Client: The target is a thioesterase domain-containing protein from Clostridia, possibly just one domain of it: MKAINGGIDKKLFEELLKINRSTNFHQLIGVHVAELGKGYAVTKMEIEEKHLNPFGIAHGGVLFSLMDITMGMAARTVGKQVVTLEMNINYVSPANLVDKVKAIGKIVHAGNKTTVAVCEAYTEEGRLLAVARETFFNM

The starting antibody Fv, with heavy chain (HC) and light chain (LC) each numbered sequentially, is: VH: EVQLVESGGGLVQPGGSLRLSCAASGFKNYYLYQHWVRQAPGKGLEWVASIMRFVMKGYYADSVKGRFTISADTSKNTAYLQMNSLRAEDTAVYYCARSTFDLSKQYWGQGTLVTVSS VL: DIQMTQSPSSLSASVGDRVTITCRASQSIDDDLAWYQQKPGKAPKLLIYSATNLSSGVPSRFSGSRSGTDFTLTISSLQPEDFATYYCQQMDDKLLTFGQGTKVEIK

Folding the sequences together gives this model.
């Protein structure tokens, strides 16, 4: 399955795909890039048994990780190299075994010292799972 | 009740402009894509444009790039197709549709006719 | 750009016949293909998504399959209401590209 370049520099696009494939934590979670464009990113994953909490739904840390990665990639599309300063997430609906999940992140502020992003995660049939906001420190 | 209603079709001369509207009601958040698909008389379906809501990213068929612009107004739950520099080959019934990410759930409007002729 | 070549352009068949319609992608699109039915004067109706998954409410006589870049819609036993034009649609590159269509006529 081929990720979409939504209009960023081709070298940057390929670099970000390579970073995702080569980052062990991204592969541990099972994160794939679906689309990158200037100021936004779309990622996807499937909920597997390894992701489940004791109640049989996706562990909150799974969606947190997916959305953190997604917002970080969005920051990279506007030329920011970032580390997390603060992130918050509200879980609206559970993600269930075999759910296919998309996260959509966008940059709302790209300053000299900090970058702020927001993200929403959905099942592929569109059910809202979580909303998040993240402040990054620019390196 | 889920509903899509197209409007704005009509007769226009070559080189002219039209703006189509697609008013949506009753849709839940999970319908994040909104599409325009056209069908010339006696011909097949041709995708024209789509918009991914939230990030408001538009996608276009090569045949309309640079001439058409898709947009959305979330406060009015309405998508638009601005069509400029119209040509005879743009004559078609224009359908709007909404879909989920995987396209597994879709709703279509009834279509609005655009005729481009001298 | 990915091109979708749909064949045949039309066919005639009798009620009860097995009908097969093929769509070929010019390059790999994984399972990102849908099939639609359209009757005159109506909007298209989704039959199959993700190459093989039957859409809700679609009769089980419809099925989809994939072999490499070749995708097939099969109607196992044609019914009178299946007179329509059928389209494939790829969902991967440039988002949405339709095949040229196949008109199915009942003898």
């Amino acid at each position: 399955m081929k990720a979409i370049n939504g209009g960023i520099d081709k070298k940057l696009f390929e670099e970000l795909l390579k970073i995702n494939r080569s980052t062990n934590f991204h592969q541990l979670i099972g994160v794939h890039v679906a689309e990158l464009g200037k100021g936004y990113a779309v990622t996807k994953m499937e909920i597997e048994e390894k992701h489940l909490n004791p109640f049989g739904i996706a562990h909150g840390g799974v969606l947190f990780s997916l959305m953190d990665i997604t917002m970080g990639m969005a920051a990279r599309t506007v030329g920011k190299q970032v580390v997390t300063l603060e992130m918050n997430i509200n879980y609206v609906s559970p993600a269930n075994l075999v759910d296919k999940v998309k996260a959509i992140g966008k940059i709302v502020h790209a300053g000299n010292k900090t970058t702020v992003a927001v993200c929403e995660a959905y099942t592929e049939e569109g059910r809202l799972l979580a909303v998040a906001r993240e402040t990054f420190f620019n390196m | 009740e889920v509903q899509l209603v197209e409007s704005g079709g009509g007769l226009v001369q070559p080189g002219g402009s039209l703006r189509l509207s697609c008013a949506a009601s009753g849709f839940k958040n999970y319908y994040l894509y909104q599409h325009w698909v056209r069908q010339a008389p006696g011909k097949g379906l041709e995708w024209v444009a789509s918009i991914m809501r939230f990030v408001m990213k538009g996608y276009y068929a090569d045949s309309v790039k640079g001439r058409f612009t898709i947009s959305a107004d979330t406060s009015k739950n309405t998508a638009y197709l601005q069509m400029n520099s119209l040509r005879a080959e743009d004559t078609a019934v224009y359908y709007c549709a909404r879909s989920t990410f995987d396209l597994s759930k879709q709703y279509w409007g009834q279509g609005t006719l655009v005729t481009v002729s001298s | 750009d990915i091109q979708m070549t749909q064949s045949p352009s039309s066919l005639s068949a009798s009620v009860g016949d097995r009908v097969t319609i093929t769509c070929r992608a010019s390059q790999s699109i994984d399972d990102d293909l849908a099939w639609y039915q359209q009757k005159p004067g109506k909007a298209p109706k989704l039959l199959i998504y993700s190459a093989t998954n039957l859409s809700s409410g679609v009769p089980s006589r419809f099925s989809g399959s994939r072999s490499g870049t070749d995708f097939t819609l099969t109607i196992s036993s044609l019914q009178p209401e299946d007179f329509a034009t059928y389209y494939c649609q790829q969902m991967d590159d440039k988002l949405l590209t339709f095949g040229q269509g196949t008109k199915v006529e009942i003898k």

Consultant: Every structure and outcome here comes from computation, not measurement.

Client: How do you rate HC phenylalanine 101 to leucine: helps, hurts or neutral?

Consultant: It hurts predicted binding badly. In the reference, our best design so far, this CDR-H3 ring rests against target Lys102, Ile104, Tyr122 and Glu124, and its backbone hydrogen-bonds to that of Glu124. Leucine yields no reliable model of the complex, which suggests that being hydrophobic is not enough here.

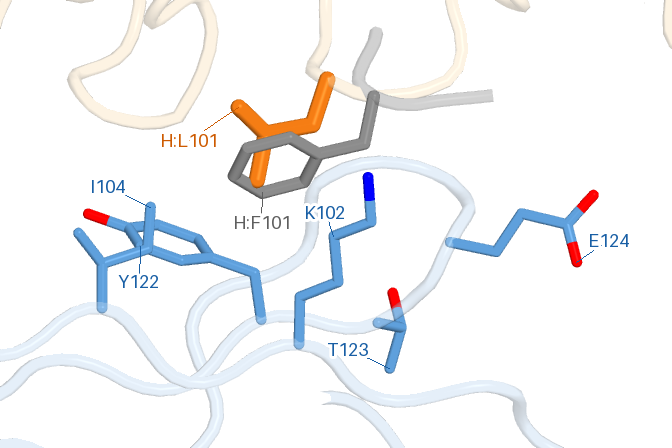
HC phenylalanine 101 to leucine near target Lys102, Ile104, Tyr122 and Glu124, with the old side chain gray, the new one orange and the target blue. Only one of the repeated predictions is pictured each time, with dashes for its possible hydrogen bonds; some don't hold up in repeat predictions, and the text doesn't count them.

Client: Is binding gained or reduced with HC phenylalanine 54 to isoleucine?

Consultant: Sharply reduced, in the prediction. HC Phe54, in CDR-H2, lies against the target's strands at Ile104, Lys106 and Glu120, with a backbone hydrogen bond to Lys106. Isoleucine leaves the binding position uncertain. A short, branched side chain probably cannot cover the same surface.

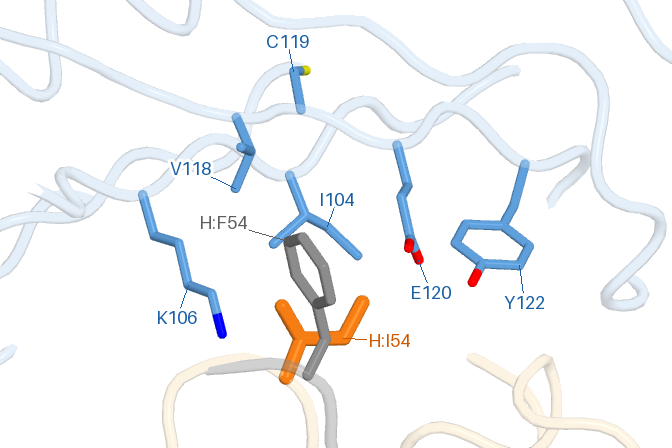
HC phenylalanine 54 to isoleucine near target Ile104, Lys106 and Glu120.

Client: Does HC phenylalanine 101 to tyrosine help or hurt?

Consultant: It is predicted to hurt. Of phenylalanine's four partners, tyrosine keeps only target Lys102. The backbone hydrogen bond goes, as does the packing of HC Tyr59 against target Glu35. The added hydroxyl may stop the ring from seating as before.

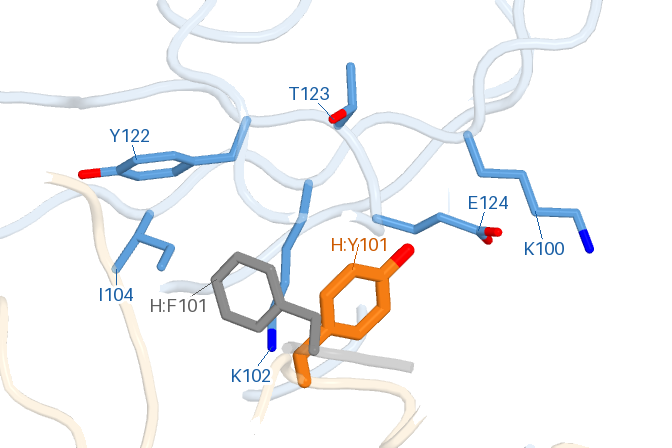
HC phenylalanine 101 to tyrosine near target Lys102, Ile104 and Tyr122.

Client: Is HC aspartate 102 to asparagine an upgrade over the reference?

Consultant: No, it is a sideways move in predicted binding. This CDR-H3 aspartate touches target Glu124, putting two negative charges close together. Asparagine removes that pairing, keeps the contact, and hydrogen-bonds to the Glu124 backbone and to target Glu125. Those apparent gains bring no clear benefit, so aspartate stays.

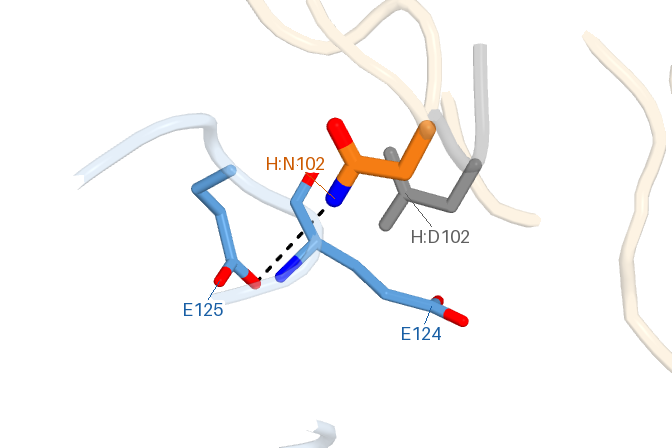
HC aspartate 102 to asparagine beside target Glu124 and Glu125.

Client: How would you rate HC phenylalanine 101 to glycine?

Consultant: It hurts the prediction severely, and no dependable complex emerges. Glycine removes the whole side chain that lies against target Lys102, Ile104 and Tyr122, and it may also loosen the loop.

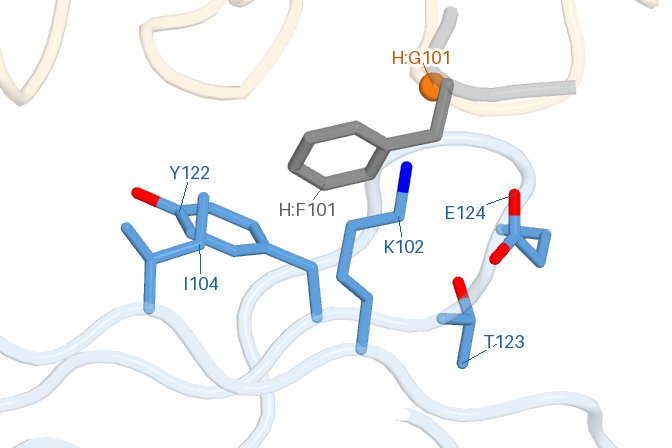
HC phenylalanine 101 to glycine near target Lys102, Ile104 and Tyr122.

Client: Do we gain or lose binding with HC valine 55 to tyrosine?

Consultant: We lose a great deal of predicted binding. This CDR-H2 valine nestles against target Tyr40 and Lys106. Tyrosine gives no trustworthy arrangement to inspect, but a space suited to valine may be too tight for a ring.

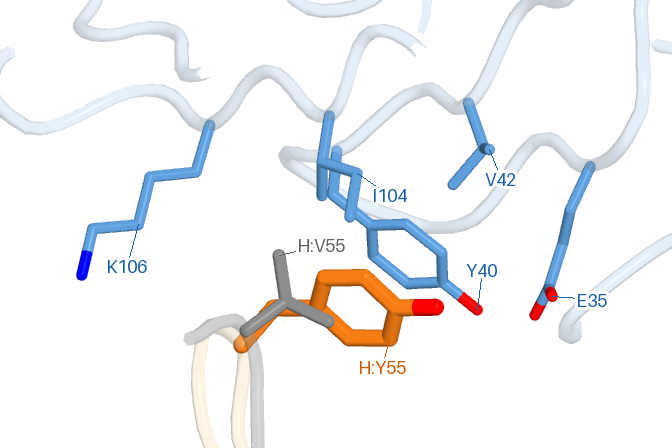
HC valine 55 to tyrosine near target Tyr40 and Lys106.

Client: Does HC tyrosine 30 to asparagine help or hurt?

Consultant: It helps predicted binding, and this candidate becomes the reference. The CDR-H1 tyrosine simply leans on target Gly126. Asparagine keeps that contact and adds a hydrogen bond to the glycine's backbone, although LC Asp30 stops packing against target Met1. A small amide plausibly suits the exposed backbone of this loop better than a bulky ring.

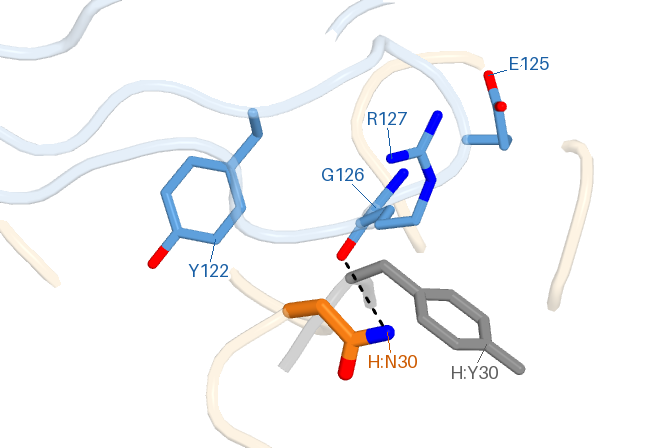
HC tyrosine 30 to asparagine near target Tyr122 and Gly126.

Client: Is HC phenylalanine 101 to methionine an upgrade?

Consultant: No, it is a predicted downgrade. Methionine reaches target Lys102 and Ile104 but gives up Tyr122 and Glu124, including the backbone hydrogen bond. With leucine, tyrosine and glycine also falling short, the site seems to need phenylalanine's particular flat, nonpolar shape.

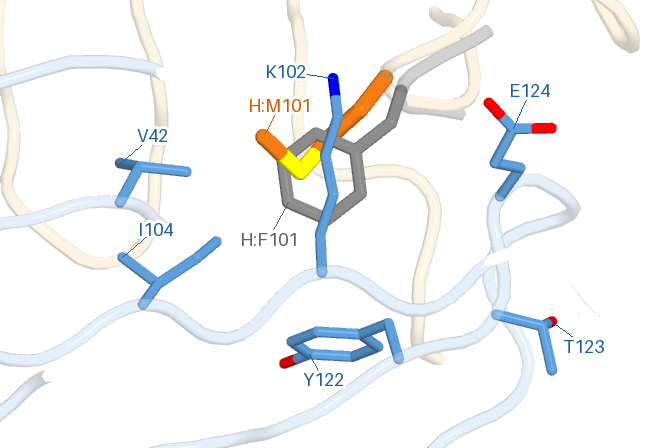
HC phenylalanine 101 to methionine near target Lys102, Ile104 and Tyr122.

Client: What is your rating of HC leucine 103 to lysine?

Consultant: It hurts, according to the model. Neither residue makes a lasting contact with the target, so the contacts do not explain the loss. An effect on the shape of CDR-H3 is one possibility.

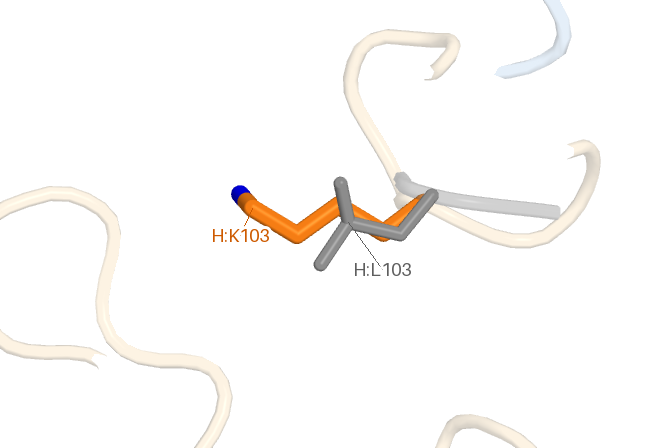
HC leucine 103 to lysine, with no target residue close enough to be drawn.

Client: Is binding gained or reduced with HC phenylalanine 54 to asparagine?

Consultant: Predicted binding is reduced. Asparagine keeps the contact with target Ile104 and the backbone hydrogen bond to Lys106, and adds hydrogen bonds to Glu120 and Tyr122. However, it no longer packs against Lys106 or Glu120. Elsewhere, LC Asp93 meets target Ile4 while HC Asn30 loses its packing against target Gly126. The new bonds apparently cannot make up for the ring.

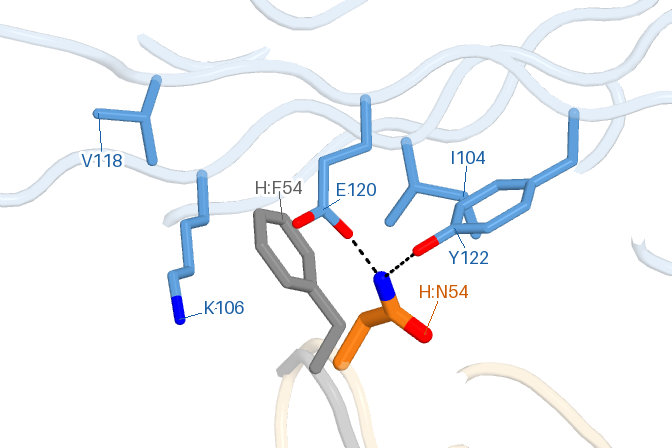
HC phenylalanine 54 to asparagine near target Ile104, Lys106, Glu120 and Tyr122.

Client: Does HC aspartate 102 to arginine help or hurt?

Consultant: It hurts in the prediction. Aspartate sits near target Glu124 and Glu125, and arginine turns that like-charge pairing into a salt bridge with Glu124. Yet HC residues 101 and 102 both lose their backbone hydrogen bonds to Glu124. Since asparagine makes little difference, I infer that backbone fit matters more here than charge.

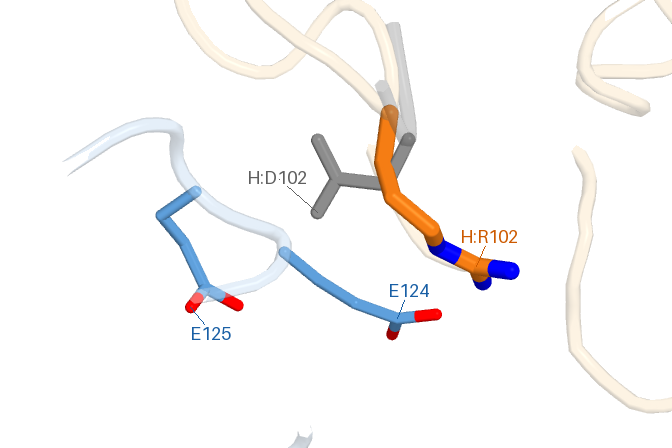
HC aspartate 102 to arginine beside target Glu124 and Glu125.

Client: Would HC phenylalanine 54 to arginine be an upgrade?

Consultant: No, it is a steep predicted downgrade. Arginine forms a salt bridge with target Glu120 and keeps the backbone hydrogen bond to Lys106, but the ring's packing against those two and Ile104 disappears. As with isoleucine and asparagine, the likely cost is losing a broad, flat surface.

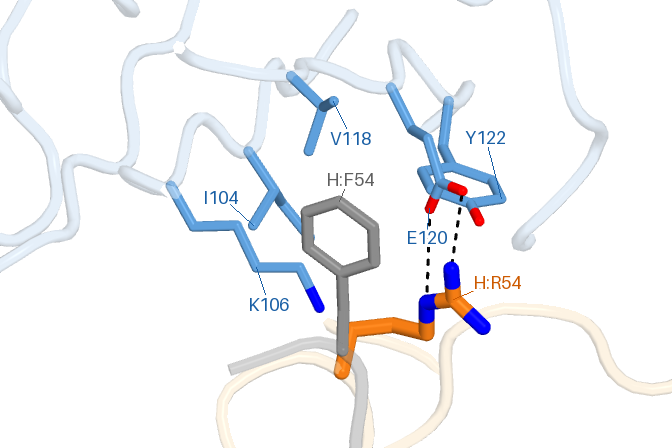
HC phenylalanine 54 to arginine near target Ile104, Lys106 and Glu120.

Client: How do you rate HC serine 104 to histidine?

Consultant: It hurts modelled binding. This CDR-H3 serine only grazes target Glu125, and histidine finds no stable partner. Meanwhile, HC Phe101 loses both its packing and its backbone hydrogen bond with target Glu124, so the larger residue may be shifting the loop.

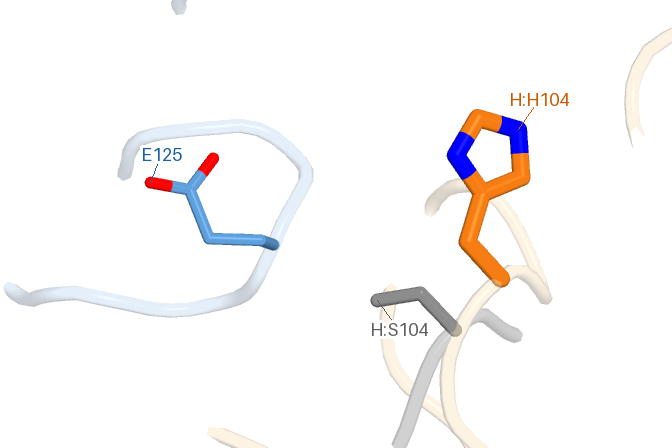
HC serine 104 to histidine near target Glu125.

Client: Is binding gained or reduced with HC threonine 100 to arginine?

Consultant: Greatly reduced, by prediction. This CDR-H3 threonine sits against target Glu125. Although arginine complements that charge, the model cannot place the binder with confidence. There may be too little room for so long a side chain.

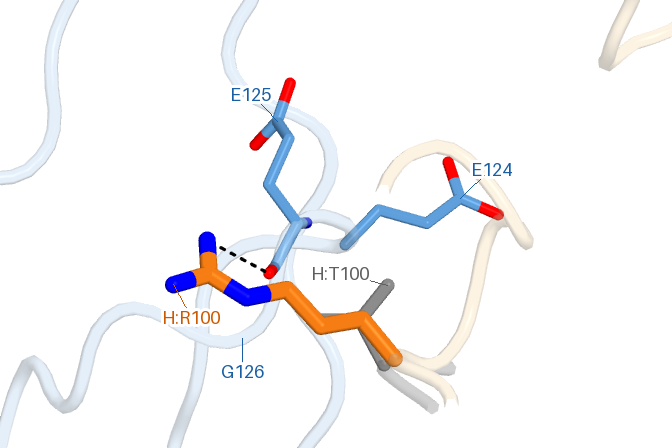
HC threonine 100 to arginine near target Glu124, Glu125 and Gly126.

Client: Does HC leucine 32 to phenylalanine help or hurt?

Consultant: It is expected to hurt binding. This CDR-H1 leucine touches target Tyr122, and phenylalanine touches both Tyr122 and Ile104. The extra contact does not explain the loss, though the ring could crowd a patch that HC Phe54 and Phe101 already share.

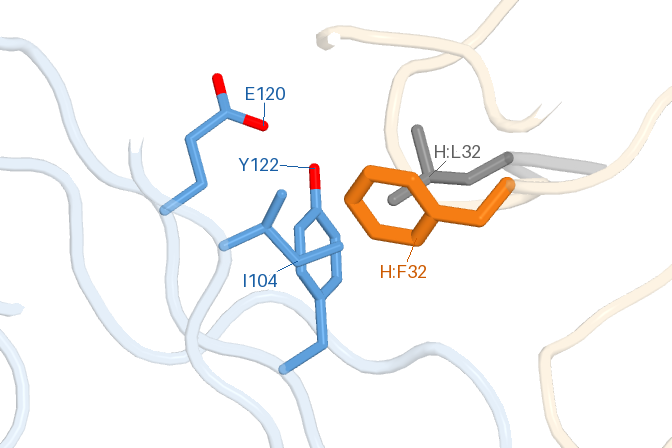
HC leucine 32 to phenylalanine near target Ile104 and Tyr122.

Client: Is HC leucine 32 to isoleucine an upgrade over the reference?

Consultant: Yes, it is a predicted upgrade and becomes the new reference. The contact moves from target Tyr122 to Ile104, and HC Asp102 gains packing against target Glu125. Isoleucine is leucine's size but branches nearer the backbone, which may let it reach Ile104 without phenylalanine's bulk.

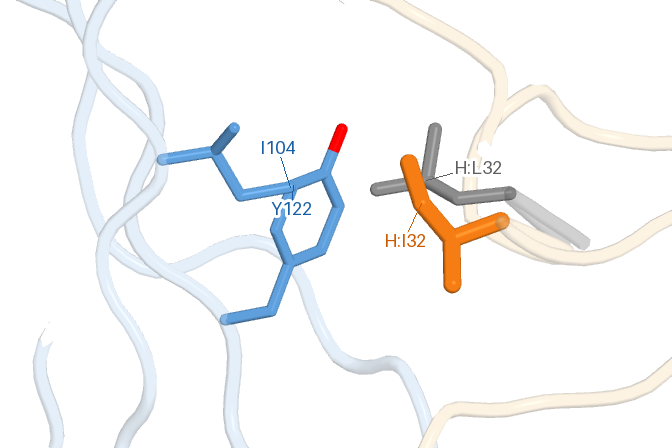
HC leucine 32 to isoleucine near target Ile104 and Tyr122.

Client: How would you rate HC methionine 52 to leucine?

Consultant: It hurts predicted binding, so methionine stays. This CDR-H2 residue lies against target Tyr40 and Val42, whereas leucine only brushes Val42 and Ile104. Methionine's longer, flexible chain probably supplies the necessary reach.

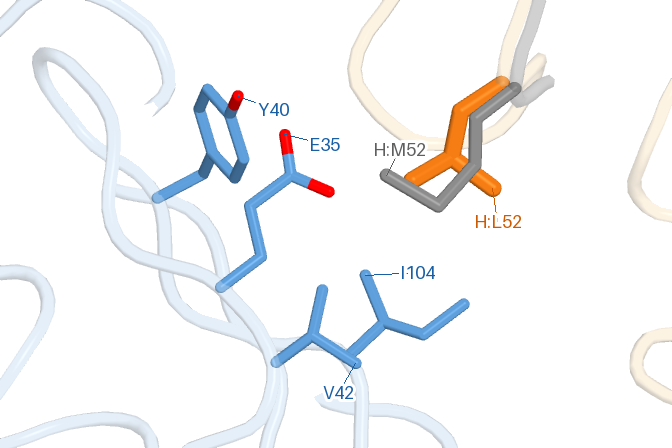
HC methionine 52 to leucine near target Tyr40, Val42 and Ile104.

Client: Which design is best overall?

Consultant: The one carrying HC tyrosine 30 to asparagine and HC leucine 32 to isoleucine. It is predicted to bind far better than the start, with a confidently modelled interface. Its sequence is: VH: EVQLVESGGGLVQPGGSLRLSCAASGFKNNYIYQHWVRQAPGKGLEWVASIMRFVMKGYYADSVKGRFTISADTSKNTAYLQMNSLRAEDTAVYYCARSTFDLSKQYWGQGTLVTVSS VL: DIQMTQSPSSLSASVGDRVTITCRASQSIDDDLAWYQQKPGKAPKLLIYSATNLSSGVPSRFSGSRSGTDFTLTISSLQPEDFATYYCQQMDDKLLTFGQGTKVEIK

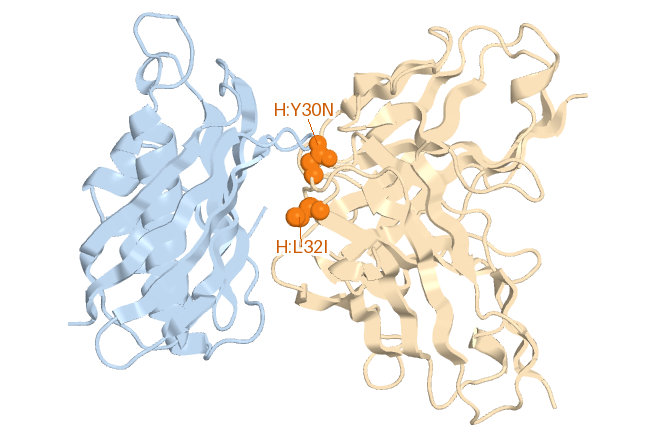
The final complex, with the target pale blue, the binder pale orange and the side chains that differ from the start as orange spheres.

Client: What does this target want from a binder?

Consultant: The predictions favor close-fitting nonpolar side chains across its strands, above all two phenylalanines. HC Phe54 covers target Ile104, Lys106, Val118 and Glu120, while HC Phe101 covers target Lys102, Ile104, Tyr122 and Glu124. Around them, the preferences are isoleucine at HC 32 against target Ile104, a long methionine at HC 52 against target Tyr40 and Val42, and a compact valine at HC 55.

At the target's loop, they favor small residues at HC 100 and 104, aspartate or asparagine at HC 102, and intact backbone hydrogen bonds to target Glu124. Asparagine is preferred to tyrosine at HC 30, although in the final model it rests against target Tyr122 and the bond to Gly126 is absent, so its benefit may not depend on that bond. HC Lys57 and Tyr59 hydrogen-bond to target Gly6 and Glu35 respectively, and LC Asp32 and Asp92 touch target Met1, but no candidate tests those positions.

The predictions argue against replacing either phenylalanine, adding bulk at HC 32, 55, 100 or 104, or putting lysine at HC 103. They also discourage arginine opposite the target's glutamates, where a salt bridge does not appear to repay lost packing or backbone hydrogen bonds.